# Side-chain replacements in a nanobody designed against a DUF1934 protein

The target is a DUF1934 domain-containing protein from Bacillaceae.

Target sequence: MSSRSAEQVPVKIRVSTHIYNGKTKDSIEWNGFGQYLEKDNGKYIKYEETAEEGTIKTIIKITENEGLILRSGAVKMRLSFIVNKKRNGSYESPYGTFLVETDTKRMSLELSRESLSAGNFDLLYDLKMQGKSNGTYHMTIDFKEETEQK

Starting nanobody, numbered sequentially along the chain: QVQLQESGGGLVQTGGSLRLSCKASGRLSSSYIVAWSRQAPGKQREFVASIMLLLDSAYYSGSVKGRFTVSRDNAKETVYLQMNDLKPEDSAVYYCAAGFRFYAPSYISRYQYWGRGTQVTVSS

A model of the two together, with the target as the first chain:
């Protein structure tokens, strides 16, 4: 074996996001397929959403001390997460390019004891855009290895 | 939680103007985008214009840019579409929609709340 192995495992993914802004609560759910892999010093969850406006690729990278959400395609977005820290990021959209700030309250990745290709990512943060509060976001991602039988 | 109602449609001659209103029954979150779309008979629905409520940032389709303006009135929970220099091809049912689309216009793939539509007819 001569190649460095980055084992991308096909996974079924459920993304659930609750958004709280003042008295308003919204919930968004997406189900689909993607990849899970562990590479160097990080764990990655990757998935792709296709809609009328085009395709958006999402990469979530989780290391010991930092999480990153990177989106590309129909939008471009970079969000950084460090628990109890404010982090600058960016959001390039049809409405313009905006400076964003995350204030991370909780972030965890729990992997299955029986399968490193199954788990739950839980992220809670406040978001500002151009200095204005844009709500509190509770995102959870459940993933598990896709099997061909049953 | 939010119900939307469009009003202001009607019959107008080419070159005329109309202002559509989209009134929300509840509070519109500052995290929402409010969008206008339209559908003519036998055609697919097409995007017209939208406004990101947090920053009052507007986005327009190429076919209406320069002629249409989207705006809002926070006190009345209402978003407007001012349509100037109307043309026969602008004839359609116009729909208002609202919801969260911050991470990507397509992240939720669809707006969460929709109005019933209002007819705009532009005569020659």
């Amino acid at each position: 074996m001569s190649s460095r192995s980055a084992e991308q495992v096909p996974v079924k993914i459920r993304v659930s996001t609750h958004i709280y802004n003042g008295k308003t609560k919204d919930s968004i759910e997406w189900n689909g397929f993607g990849q899970y892999l562990e590479k160097d010093n990080g764990k990655y969850i990757k998935y792709e959403e296709t809609a009328e406006e085009g395709t958006i690729k999402t990469i979530i990278k989780i290391t010991e001390n930092e999480g990153l959400i990177l989106r590309s395609g129909a939008v471009k977005m970079r969000l950084s997460f460090i628990v109890n820290k404010k982090r600058n990021g960016s959001y390039e959209s049809p409405y313009g390019t905006f400076l964003v700030e995350t204030d991370t309250k909780r972030m965890s990745l729990e992997l299955s004891r029986e399968s490193l290709s199954a788990g739950n990512f839980d992220l809670l943060y406040d978001l500002k855009m151009q200095g204005k509060s844009n709500g509190t976001y509770h995102m959870t991602i459940d993933f598990k290895e896709e099997t061909e039988q049953k | 939680q939010v119900q939307l109602q469009e009003s202001g449609g009607g019959l107008v001659q080419t070159g005329g103007s109309l202002r559509l209103s989209c009134k929300a029954s509840g509070r519109l979150s500052s995290s929402y985008i409010v969008a206008w779309s339209r559908q003519a008979p036998g055609k697919q629905r097409e995007f017209v214009a939208s406004i990101m409520l947090l920053l009052d940032s507007a986005y327009y389709s190429g076919s209406v840019k320069g002629r249409f303006t989207v705006s809002r009135d926070n006190a009345k929970e209402t978003v407007y579409l001012q349509m100037n220099d109307l043309k026969p091809e602008d004839s359609a049912v116009y729909y208002c929609a609202a919801g969260f689309r911050f991470y990507a216009p397509s992240y939720i793939s669809r707006y969460q709340y929709w109005g019933r539509g209002t007819q705009v007819t532009v005569s020659s």

All structures and outcomes here are computed, so each verdict reflects a predicted interface and no laboratory measurement.

## 1. R27S and P105M

Together, R27S and P105M leave predicted binding about the same, and the starting design remains the reference, the design on which the next step builds. In the binder's CDR1, Arg27 only grazes target Thr24, and serine makes no lasting contact. In CDR3, Pro105 rests against target Pro94, whereas methionine merely brushes target Arg71. Neither original contact appears essential.

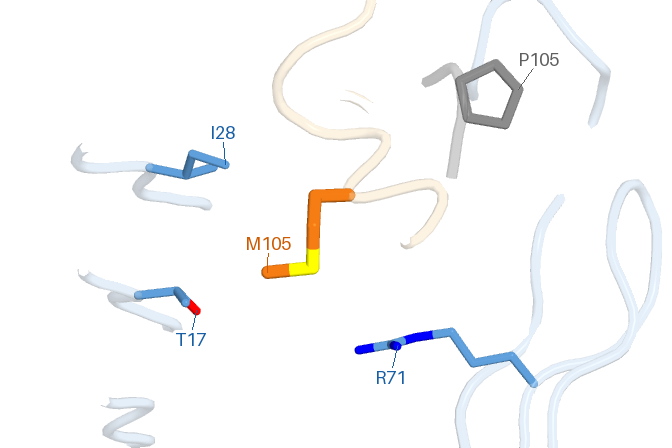
P105M near target Thr17, Ile28 and Arg71, with the old binder overlaid on the new pose, the old side chain gray, the new one orange and target residues blue. In every panel, a dashed line is a polar contact in that particular model; the text follows the consensus of the predictions, so the two can differ.

## 2. I33V and Y107N

The replacements I33V and Y107N are expected to make little difference and are not kept. Valine, slightly smaller than isoleucine, preserves the contact with target Tyr95. Binder Tyr107 has no steady partner, while asparagine hydrogen-bonds to the backbone of target Thr50 and touches Ala51. A new hydrogen bond may gain little when it only replaces one with water.

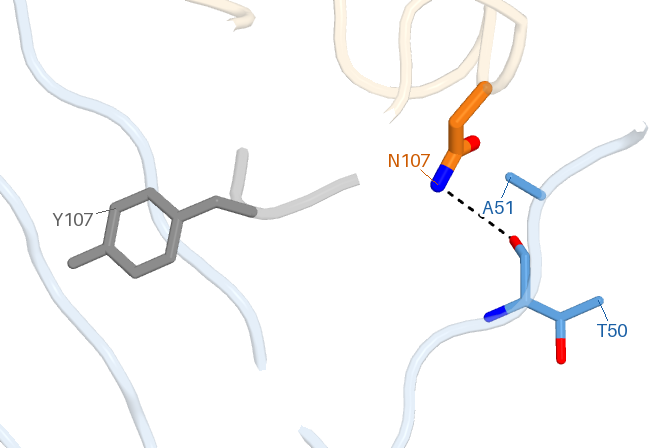
Y107N beside target Thr50 and Ala51, with the old binder overlaid on the new pose.

## 3. Y103R and Y107M

Combining Y103R with Y107M is predicted to destabilize the complex. Binder Tyr103 lies against target Arg71 and Tyr137 and hydrogen-bonds to Tyr125. Arginine trades these contacts for a salt bridge with target Glu49, but brings its positive charge close to Arg71. Lost packing and repulsion plausibly outweigh the bridge, although binder Met107, now touching target Ala51, may also contribute.

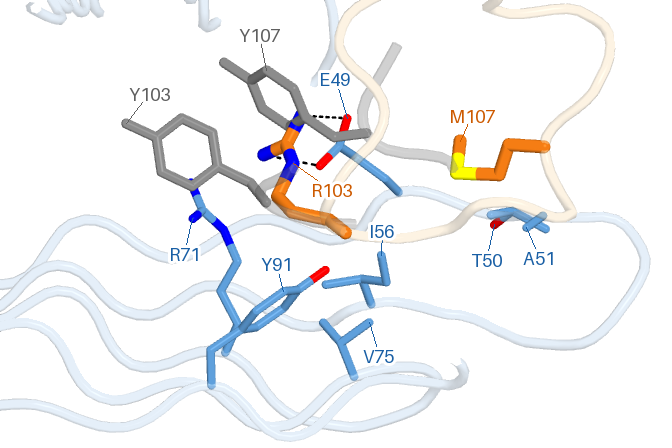
Y103R and Y107M among target Glu49, Ala51, Ile56 and Arg71.

## 4. Y32L

On its own, Y32L is expected to reduce affinity. Tyr32 in CDR1 contacts target Thr24 and Asp26 and forms a hydrogen bond with the aspartate. Leucine, shorter and without a polar group, holds on to neither. This polar stretch of strand seems to suit a side chain that both packs and donates a hydrogen bond.

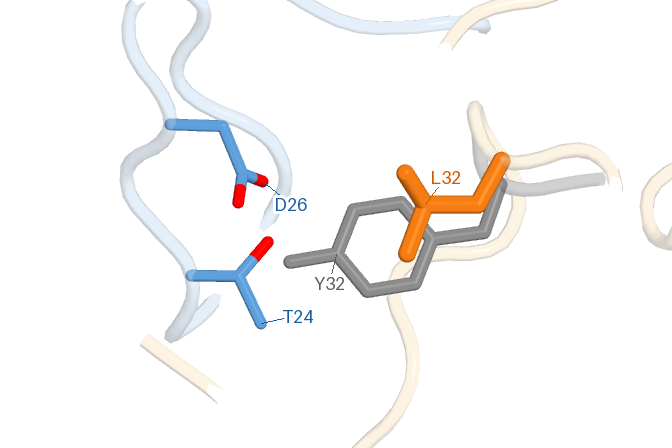
Y32L beside target Thr24 and Asp26.

## 5. Y32K and P105V

With Y32K and P105V, the nanobody is less likely to bind, by the model. Lysine forms a salt bridge with target Asp26, and valine sits against target Pro94 and Tyr95. However, binder Ser29 and Ser30 lose their hydrogen bonds to target Asn21. Read alongside step 4, this suggests that charge pairing cannot stand in for the tyrosine, though the valine's share is unknown.

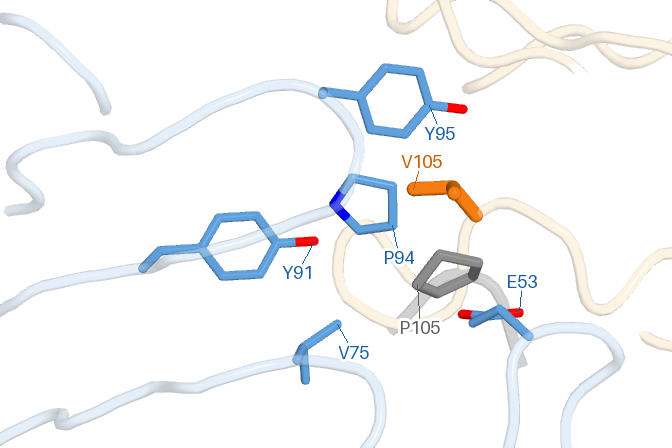
P105V near target Tyr91, Pro94 and Tyr95.

## 6. Y59F and Y111T

The pair Y59F and Y111T is expected to hurt binding severely. The variant cannot be placed reliably on the target, so its contacts are unknown. In the reference, CDR2's Tyr59 leans on target Pro94 and Tyr95, while CDR3's Tyr111 has no stable target partner. Blaming the contact residue is tempting, but phenylalanine keeps its ring, and this step does not separate the replacements.

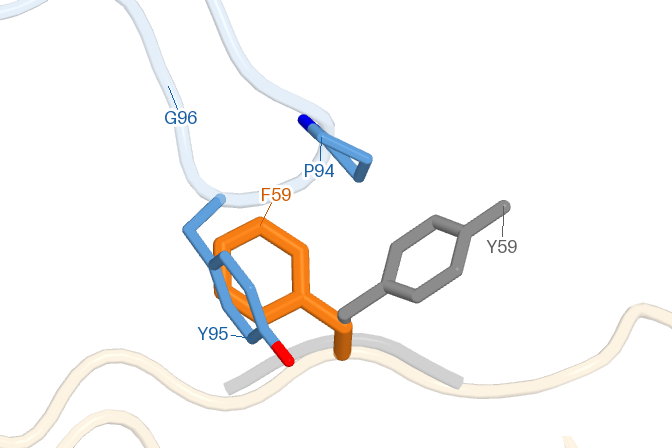
Y59F laid onto the earlier design's pose, near target Pro94, Tyr95 and Gly96.

## 7. Y111D

Y111D alone is predicted to destabilize the complex greatly. Again no trustworthy pose emerges, and direct contacts cannot explain the loss, since binder Tyr111 makes no steady ones. Its ring may instead support the shape of CDR3. That would also fit the threonine in step 6, leaving the effect of Y59F unresolved.

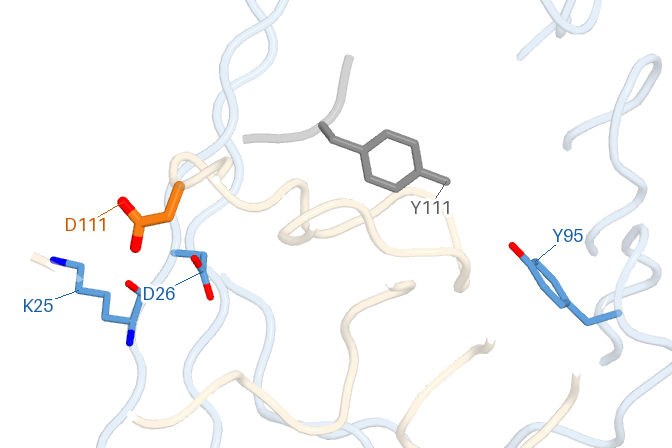
Y111D laid onto the earlier design's pose, with target Lys25, Asp26 and Tyr95.

## 8. S57G

The replacement S57G is expected to lower affinity. Ser57 in CDR2 sits against target Tyr95, which glycine, lacking a side chain, scarcely reaches. The cost may come from thinner packing around that ring, or from the extra backbone flexibility of glycine.

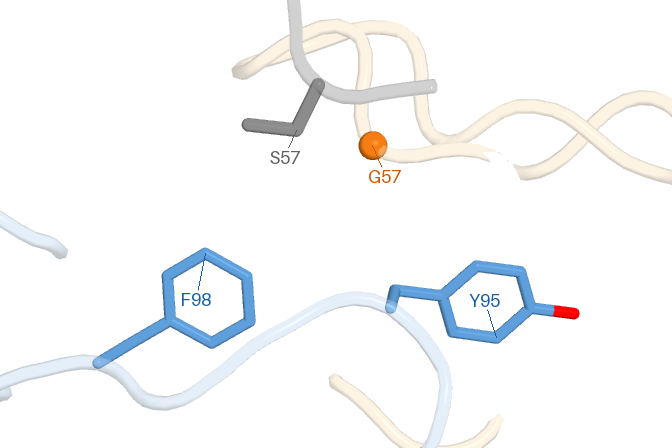
S57G beside target Tyr95 and Phe98.

## 9. P105H

Predicted binding is essentially unchanged by P105H, which is not adopted. Histidine gives up the proline's contact with target Pro94 and finds no lasting substitute. As in step 1, the interface seems able to spare this contact.

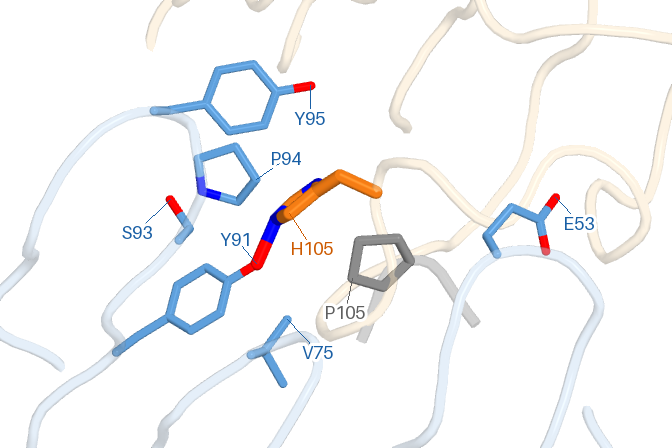
P105H near target Tyr91, Pro94 and Tyr95.

## 10. S29T and Y107K

Making S29T and Y107K together is expected to hurt. Threonine touches target Asn21 and Thr24 but lacks the serine's hydrogen bond to Asn21, and binder Ser30 loses its bond there too. Lysine only skims target Glu53. A new salt bridge from binder Arg110 to target Glu49 does not rescue the design. As in step 5, the weakened network around Asn21 is a plausible cause, but neither replacement is isolated.

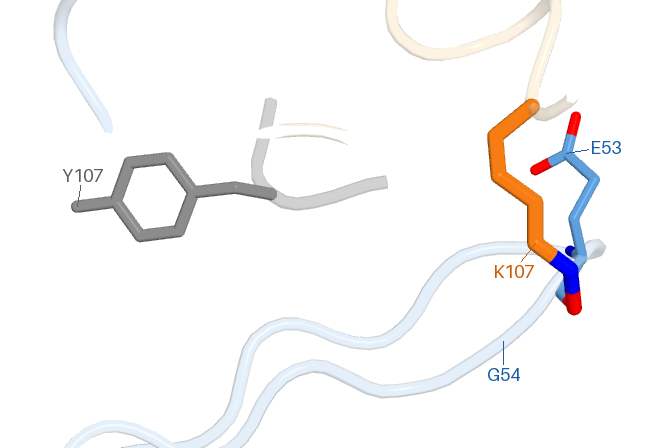
Y107K near target Glu53 and Gly54, with the old binder overlaid on the new pose.

## 11. L54H and Y103M

By the model, L54H with Y103M makes binding far less likely. The resulting pose is too uncertain to interpret. In the reference, Leu54 of CDR2 nestles against target Met129, Lys132 and Asn134, where the more polar histidine may fit poorly. Methionine at binder position 103 removes both the ring and the hydroxyl that bonds to target Tyr125. Either change, or both, could be responsible.

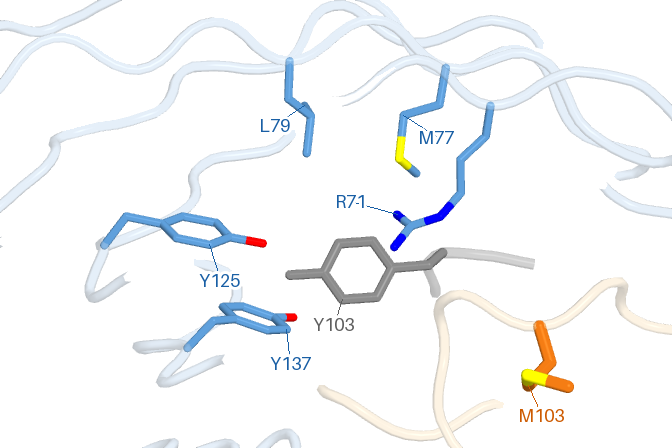
Y103M laid onto the earlier design's pose, among target Arg71, Tyr125 and Tyr137.

## 12. I108Y

I108Y is expected neither to help nor to hurt, so the starting design is still the reference. Binder Ile108 has no regular target contact, whereas tyrosine reaches target Ile56 and Arg71 and hydrogen-bonds to the latter. The pose shifts, however, and binder Phe102 leaves target Met77 and Leu127 while gaining Tyr95. The gains and losses appear to cancel.

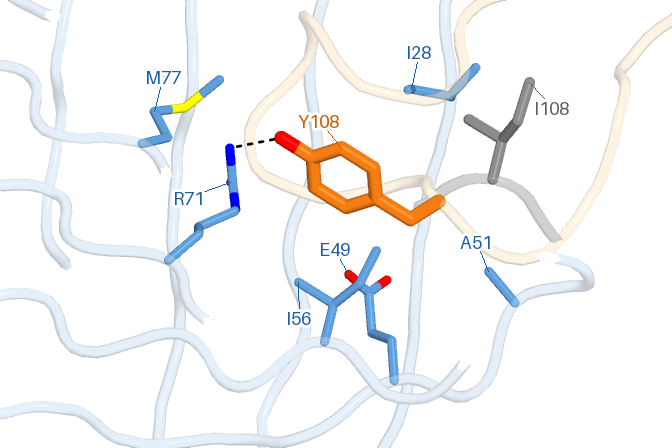
I108Y near target Glu49, Ile56 and Arg71.

## 13. S106T and Y107F

S106T and Y107F together are expected to enhance affinity, and this variant becomes the reference. Binder Thr106, like the serine before it, only grazes target Glu53. Phe107, unlike the tyrosine, settles against target Ala51, Glu53, Gly54, Ile56 and Ala74. The backbones of binder Ile108 and Ser109 also gain hydrogen bonds to Glu53.

Removing the hydroxyl probably lets the ring enter a largely nonpolar patch without burying a polar group. The contacts point to Phe107, but a contribution from Thr106 cannot be excluded.

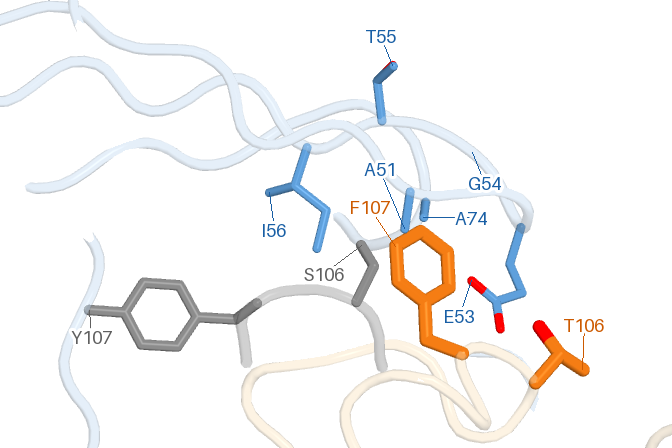
Y107F and S106T with target Ala51, Glu53, Ile56 and Ala74, with the old binder overlaid on the new pose.

## 14. S29N and F100R

Added to the new reference, S29N and F100R are predicted to destabilize the complex sharply and are discarded. Binder Phe100 covers target Ile19, Asp26 and Ile28. Arginine forms a salt bridge with Asp26 but abandons the isoleucines. The pose shifts, and binder residues 29 to 31 lose their hydrogen bonds to target Asn21, with Ser31 also releasing the backbone of target Asn134. Lost hydrophobic packing and a disrupted CDR1 could both contribute.

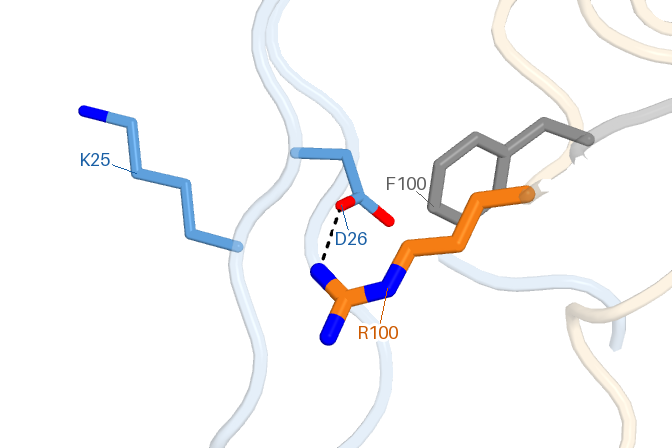
F100R beside target Lys25 and Asp26, with the old binder overlaid on the new pose.

## 15. A104P

The replacement A104P is predicted to stabilize the complex and is carried into the reference. Binder Ala104 touches target Ala74, and proline extends that contact to Val75. Nearby, the backbone of binder Phe102 gains a hydrogen bond to target Arg71, and binder Tyr103 comes against target Glu49, although binder Arg110 loses its bond to the backbone of target Thr50. Proline adds nonpolar surface and restricts the backbone, which may hold CDR3 in a shape that fits.

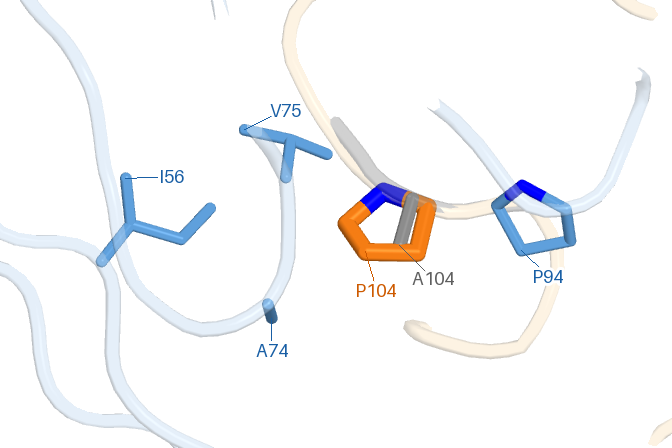
A104P among target Ile56, Ala74, Val75 and Pro94.

## The final design and what the target favors

The best design carries A104P, S106T and Y107F. Its interface is confidently modelled, and it is predicted to be far more likely to bind than the starting nanobody.

Final sequence: QVQLQESGGGLVQTGGSLRLSCKASGRLSSSYIVAWSRQAPGKQREFVASIMLLLDSAYYSGSVKGRFTVSRDNAKETVYLQMNDLKPEDSAVYYCAAGFRFYPPTFISRYQYWGRGTQVTVSS

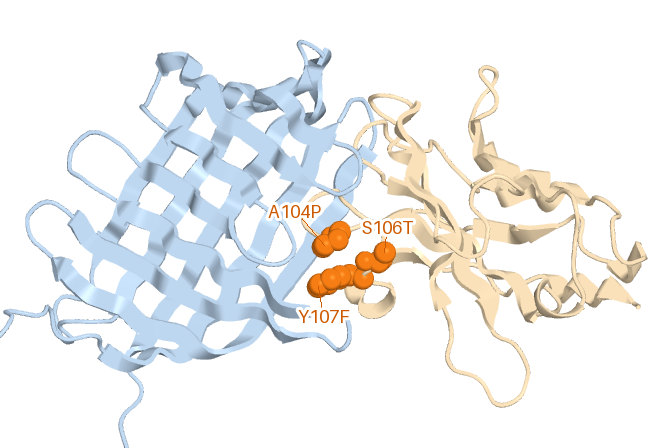
The final complex, with the target pale blue, the binder pale orange and the side chains that differ from the start as orange spheres.

In CDR1, the predictions favor hydrogen-bonding side chains: serines at 29 to 31 facing target Asn21, and tyrosine at 32 facing target Asp26. CDR2 supplies mostly nonpolar packing, with Met52, Leu54 and Leu55 around target Met129, while binder Ser57 and Tyr59 lie against target Tyr95. Of these CDR2 positions, only 57 is tested alone.

In CDR3, the predictions favor proline at 104 against target Ala74 and Val75, and phenylalanine at 107, accompanied by Thr106, on the patch around target Ala51 and Ile56. The binder retains aromatic rings at 100, 102 and 103, though their partners differ from the start. In the final complex, Phe100 meets target Ile19 and Asp26, Phe102 meets target Ile19, Ile28 and Tyr137, and Tyr103 meets target Glu49 and Ile56. Binder Arg101 lies against target Tyr91 and Met129.

Binder positions 27, 33, 105 and 108 tolerate some change in the starting design, without predicted gain. The predictions argue against glycine at 57 and against removing Tyr111, despite its lack of steady target contact. They also disfavor every variant that loosens the hydrogen bonds to target Asn21 or trades an interface aromatic ring for a charged side chain, even when a salt bridge forms.